# Designing a minibinder for a Streptomyces SgcJ/EcaC family oxidoreductase

The target is an SgcJ/EcaC family oxidoreductase from Streptomyces.

Target sequence: MNAELRPRVISPPIADPPPAEAACQDVVRSVYEAIDSGRASDAVARYTEDAVFETARGRKLVGTAAIAAAMAAREADTGRVTRHVLTGLRVTATGGAEARLVGTLSVFLLSGPSPDDPELTSALDIGLSLRDGAWRIHRHASTPLADGDAR

Starting binder: MKRPVTQEEFDRLFERAKGNPVLAIILEFIWFQLPDDEALYALADLVEAHNSGSPEAAEKADELIEVISGDTRYAEVLRKLIRELLSQ

Modelled complex:
Amino acid sequence: MNAELRPRVISPPIADPPPAEAACQDVVRSVYEAIDSGRASDAVARYTEDAVFETARGRKLVGTAAIAAAMAAREADTGRVTRHVLTGLRVTATGGAEARLVGTLSVFLLSGPSPDDPELTSALDIGLSLRDGAWRIHRHASTPLADGDAR
Amino acid sequence: MKRPVTQEEFDRLFERAKGNPVLAIILEFIWFQLPDDEALYALADLVEAHNSGSPEAAEKADELIEVISGDTRYAEVLRKLIRELLSQ
């Protein structure tokens, strides 16, 4: 007996998330994928010319020249093999050509002694701007989660 | 004990270094990845010597290498970058 495969309900593709949210998530994912693949300098194109990258310790990279130098410095450290895991990425605000994306970042040092434990877990707070049809990061903030606070 | 380098001091140093891509990379490595304020003070001396074409640039590079020598992982990366700088 030949099993008839028609009509088989072919589920329609899940509706795409709003273009802004999916595009913003893809921009952020692409930055960390470039870093983890040893091509951190490819991430520079994902930032606006006036972008600011900042940490909780008050250190900042201001503008694409500083960000490019930092990404090249990351590339030079070939012995540092990382995996960045992004969870809970959500666009929390949009307005016109601006978006805010938040989420959790866990960094695993695959080249280190404890590759299965995150080296660092941080809260992401990222501002993106739509420019010439492309979303780019204008503010990239990563704050270590307080459970790592020293006593 | 040296006081921490402020963001404004770092930004001024970066402006003086950014005309040389290798020097900018060294600066961001020490500022963002290491970090080590004693190394930043030593690097500031290297930036001035290098930009002025001073024959002291090699001496300042050696002083920076000495400051970072206790951190074996980062020291290897920085020594390679510093040698590249001096070979220009």

All structures and binding effects described here are computed, and none has been measured.

## Around the target's Ala76 and Asp77

The first mutant combines Val77Thr and Lys80Arg in the binder's fifth helix, and predicted binding is stronger. Thr77 rests against the target's Ala76, as valine does. Binder Arg80 hydrogen-bonds to that alanine's backbone, whereas lysine has no steady partner. The new bond may explain the gain, though neither substitution is tested alone. Both enter the baseline.

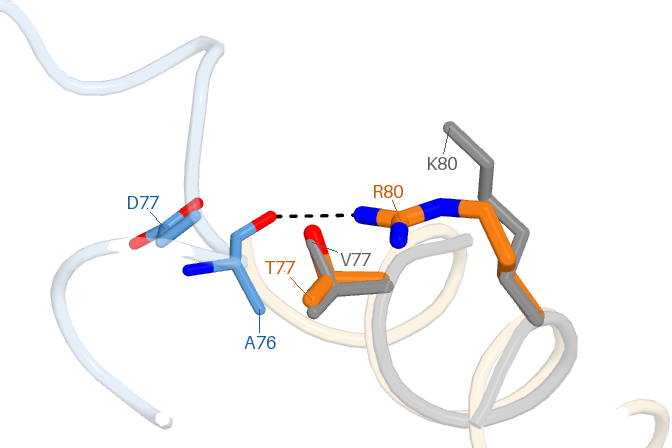
Val77Thr and Lys80Arg beside target Ala76 and Asp77, with old side chains gray, new ones orange and target residues blue. In every panel, a dashed line is a polar contact in that particular model; the discussion ignores those that don't recur across predictions.

With Phe29Tyr, in the second helix, computed binding goes down sharply. The phenylalanine lies against target Ala73 and Asp77; tyrosine hydrogen-bonds to Asp77 but leaves Ala73. The binder shifts, making new contacts elsewhere while losing those with target Ala65, Ala69 and Ala72. In this setting, the polar bond seems to come at the expense of packing.

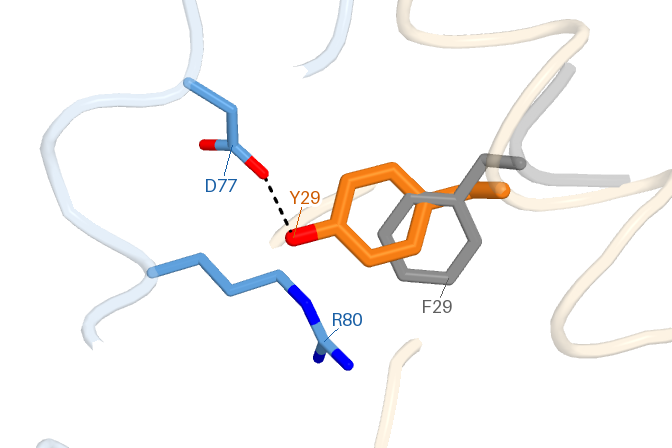
Phe29Tyr near target Asp77 and Arg80, with the old binder laid onto the new pose.

## The second helix and its target partners

Ile25Thr, Phe29Tyr and Pro35Gly together come out far behind in the prediction, and the binder cannot be placed reliably. In the baseline, Ile25 covers target Ala72 and Ala73, and loop residue Pro35 meets target Arg59. Reduced nonpolar cover, a looser loop and the tyrosine could each contribute.

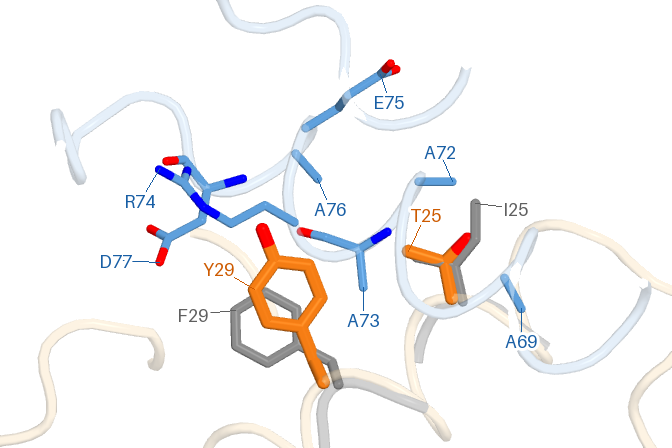
Ile25Thr and Phe29Tyr overlaid on the earlier pose, near target Ala72, Ala73 and Asp77.

Combining Ile25Thr, Phe32Ile and Pro35Gly makes predicted binding much weaker, again without a trustworthy pose. Binder Phe32 normally spans Phe53, Thr55 and Leu61 on the target's strands. A shorter, branched isoleucine may not reach across that patch, but its effect cannot be separated from the others.

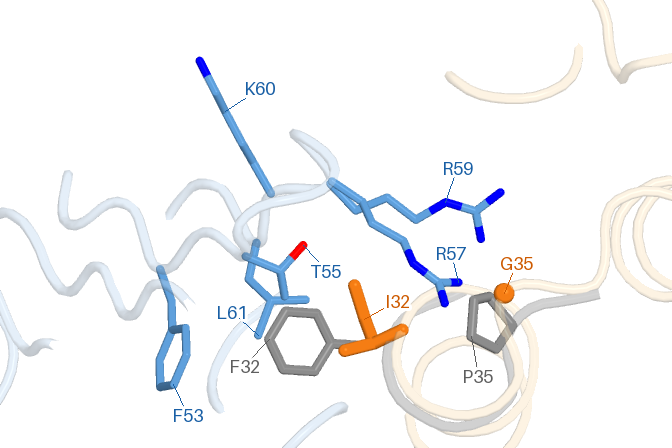
Phe32Ile and Pro35Gly overlaid on the earlier pose, near target Phe53, Thr55, Arg59 and Leu61.

The Ile25Thr and Val67Ala mutant is predicted to bind far more weakly, and its placement is uncertain. Val67, in the binder's fourth helix, has no lasting target contact. Suspicion therefore falls on position 25, although an effect of Ala67 on the fold remains possible.

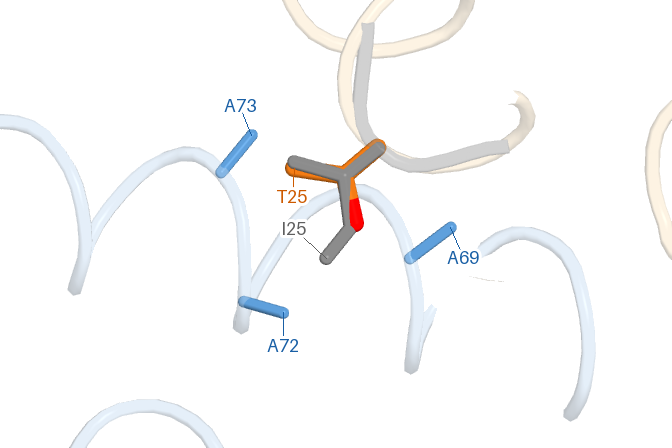
Ile25Thr overlaid on the earlier pose, facing target Ala69, Ala72 and Ala73.

Ile25Met alone comes out ahead in the prediction and joins the baseline. Methionine touches the same target residues, Ala72 and Ala73, while binder Tyr74 loses its packing against target Asp77. These contacts do not explain the gain, but a flexible, unbranched side chain may settle more easily over the small methyl groups of alanines.

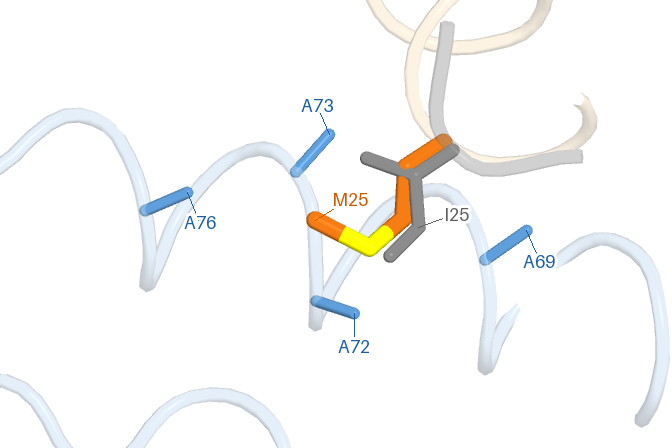
Ile25Met beside target Ala69, Ala72, Ala73 and Ala76.

## The target's alanine-rich helix and neighboring strands

Computed binding drops steeply with Phe14Gln, Glu28Asp and Leu40Ile, leaving no dependable pose. Phe14, in the binder's first helix, ordinarily covers target Ala65, Ala66 and Ala69. Glu28 lies along Ala66, Ala69 and Ala70, while third-helix Leu40 only grazes target Arg59. Replacing a ring with an amide and drawing a charge closer to the backbone both seem poorly suited to this nonpolar surface.

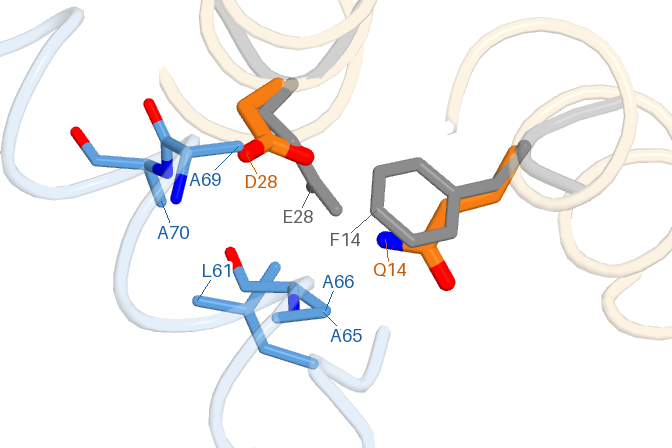
Glu28Asp and Phe14Gln overlaid on the earlier pose, along target Ala65, Ala66, Ala69 and Ala70.

Met25Thr by itself falls far behind in the prediction, with no convincing placement. Here the threonine alone is responsible. Being shorter and more polar, it probably provides less cover for target Ala72 and Ala73 than this version of the binder needs.

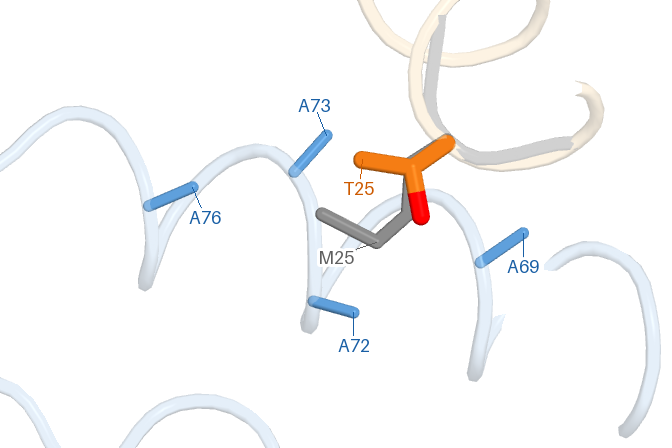
Met25Thr overlaid on the earlier pose, facing target Ala72 and Ala73.

For Phe14Leu, Met25Phe and Arg80Asp, predicted binding is much weaker and the pose unresolved. The first two reshape side chains that cover the target's alanines. The third removes the group that donates a hydrogen bond to target Ala76, which aspartate cannot replace. Any of them could account for the loss.

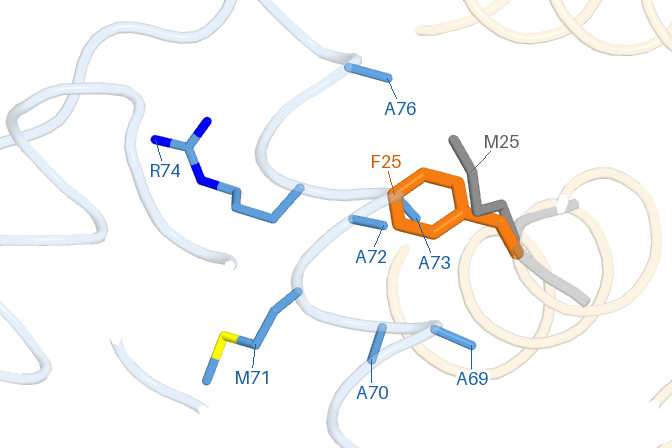
Met25Phe overlaid on the earlier pose, near target Ala69, Ala72, Ala73 and Ala76.

A mutant carrying Gln7Phe, Leu40Tyr and Tyr74Ala is also predicted to bind much more weakly, with no clear docking position. Binder Gln7, in the first helix, lies against target Lys60 and hydrogen-bonds to its backbone, a bond phenylalanine's ring cannot make. Leu40 and fifth-helix Tyr74 only skim the target, so Gln7Phe is a plausible but unproven cause.

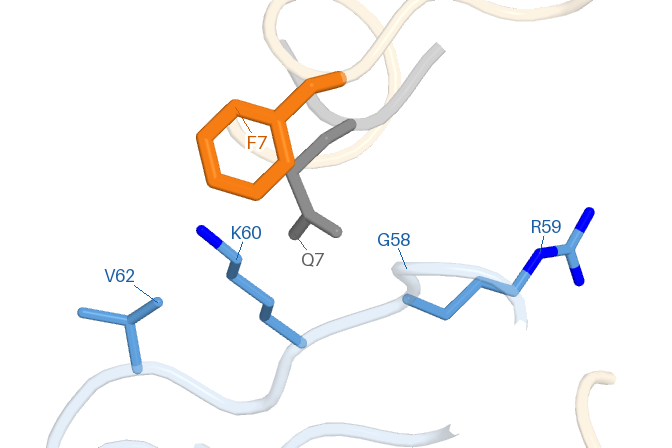
Gln7Phe overlaid on the earlier pose, beside target Arg59, Lys60 and Val62.

With Glu28Ala and Ile30Leu, both in the second helix, computed binding goes up, and the pair is carried forward. Binder Ala28 gives up target Ala66 but keeps Ala69 and Ala70. Leu30, like isoleucine, just brushes target Arg59, and binder Phe32 gains contact with target Glu54. Taking a charge off the alanine patch may let the helices fit more snugly, though Leu30 could also contribute.

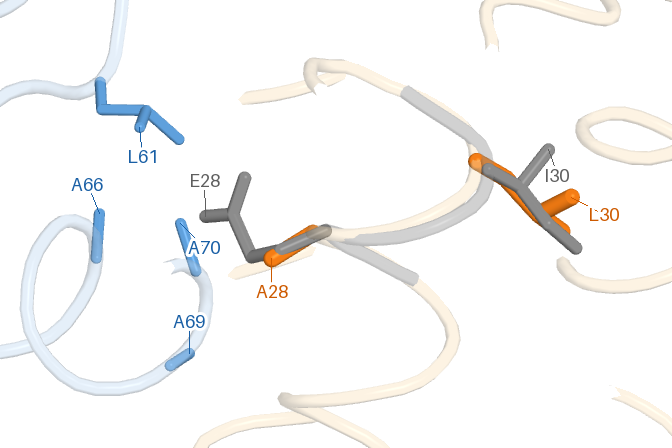
Glu28Ala and Ile30Leu, with target Leu61, Ala66, Ala69 and Ala70.

## Along the target helix, from Ala65 to the Asp77 loop

Phe29Tyr, Gln33Asp and Ile82Val leave predicted binding about the same, so the baseline stands. This time Tyr29 hydrogen-bonds to target Asp77 while staying against Ala73. However, binder Asp33 loses glutamine's bond to the backbone of target Ala70 and most of its contact with target Arg74, and Phe32 leaves Glu54. Position 82 has no steady target contact either way. Gains and losses may cancel.

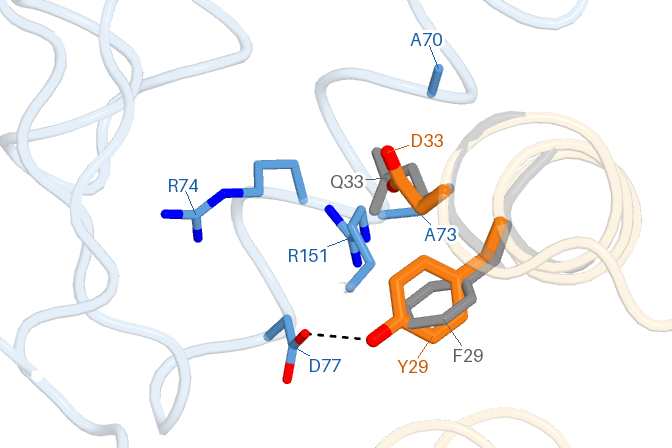
Phe29Tyr and Gln33Asp near target Ala70, Ala73, Arg74 and Asp77.

Phe14Tyr with Arg73Asn comes out roughly level in the prediction and is not kept. Binder Tyr14 retains target Ala66 and hydrogen-bonds to its backbone, but loses Ala65 and Ala69. In the fifth helix, Asn73 removes a positive charge near the target's Arg80 and only grazes target Asp77 and Gly79. Less repulsion and a new bond may offset the lost packing.

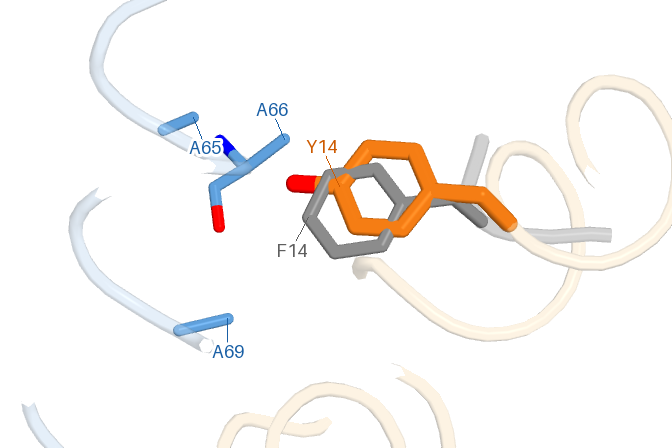
Phe14Tyr beside target Ala65, Ala66 and Ala69.

Phe14Asn alone sends computed binding far down. Where phenylalanine covers target Ala65, Ala66 and Ala69, asparagine scarcely reaches Ala66. Along with the tolerated tyrosine and the losses in mutants containing glutamine or leucine, this suggests that the site favors a broad aromatic ring.

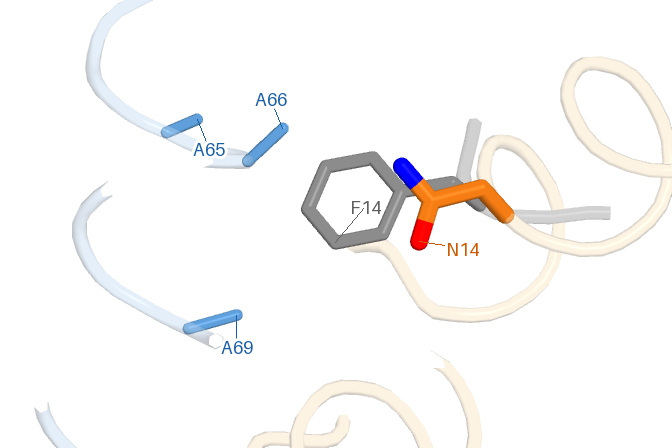
Phe14Asn facing target Ala65, Ala66 and Ala69.

The combination of Met25Thr, Phe29Tyr and Tyr74Ala is predicted to bind more tightly and becomes the baseline. Binder Thr25 keeps target Ala72 and Ala73, and Tyr29 lies against Ala73 and Asp77 while hydrogen-bonding to the latter. Binder Ala74 gives up only a faint contact with Asp77.

Each substitution has appeared in a mutant with much weaker predicted binding, so context evidently matters. Tyr29 retains its packing in both mutants containing Ala28 and Leu30, which may seat the helix so that the new bond helps and threonine suffices. No single change can take the credit.

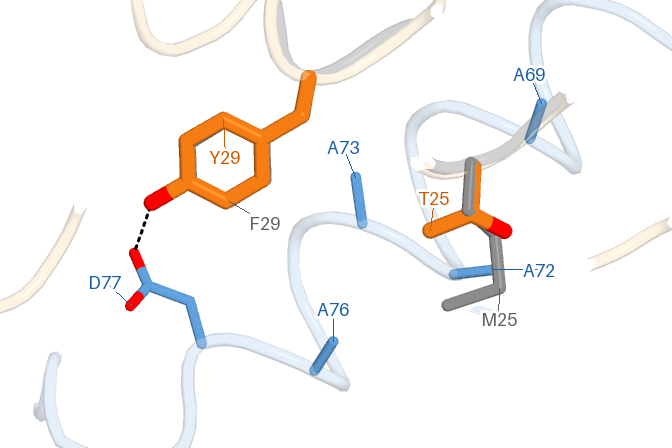
Met25Thr and Phe29Tyr beside target Ala72, Ala73 and Asp77.

Ala28Arg, Asp36Ser and Arg73Gln put the mutant far behind in the prediction, without a credible pose. Arginine brings bulk and charge to where binder Ala28 meets target Ala69 and Ala70. Gln73 cannot keep the baseline's salt bridge to target Asp77, while loop residue Asp36 only brushes target Arg59. Since an earlier mutant tolerates losing Arg73, crowding at position 28 is the likelier explanation, though it is not isolated.

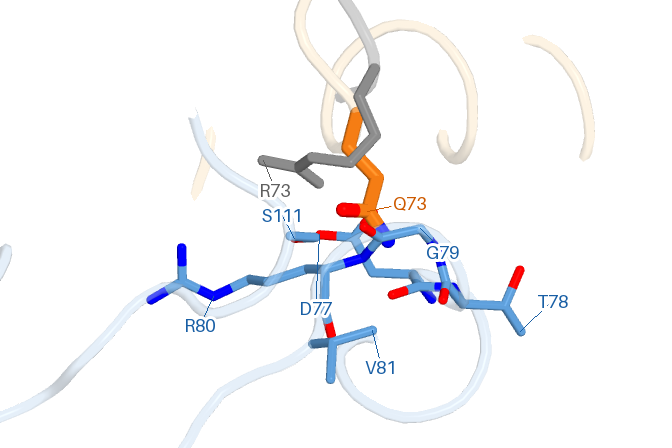
Arg73Gln overlaid on the earlier pose, near target Asp77, Gly79 and Arg80.

## The whole interface

The best design carries Ile25Thr, Glu28Ala, Phe29Tyr, Ile30Leu, Tyr74Ala, Val77Thr and Lys80Arg relative to the start. Its predicted binding is far stronger, and its interface is modelled with confidence.

Final binder: MKRPVTQEEFDRLFERAKGNPVLATILAYLWFQLPDDEALYALADLVEAHNSGSPEAAEKADELIEVISGDTRAAETLRRLIRELLSQ

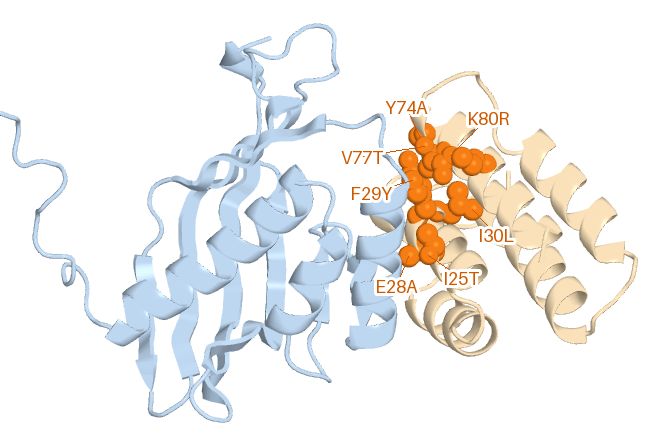
The final complex, with the target pale blue, the binder pale orange and side chains that differ from the start as orange spheres.

The predictions favor close, largely nonpolar cover of the target's alanine-rich helix, with an aromatic ring at binder position 14 and, apparently, a small uncharged residue at 28. Methionine suits position 25, while threonine succeeds only alongside Ala28, Tyr29, Leu30 and Ala74. Tyrosine at 29 appears useful when it can reach target Asp77 without leaving Ala73.

On the target's strands, the favored design keeps binder Phe10 and Phe32 against nonpolar side chains. Binder Gln7 and Trp31 hydrogen-bond to the backbone of target Lys60, and binder Asp37 forms a salt bridge with target Arg59, though none of these is tested alone. At the far end of the target helix, binder Gln33 and Arg80 bond to its backbone, while binder Arg73 and Thr77 engage target Asp77.

The predictions argue against small polar residues at 14, probably against bulk or charge at 28, and against hydrogen bonds that cost the binder its packing on the alanines.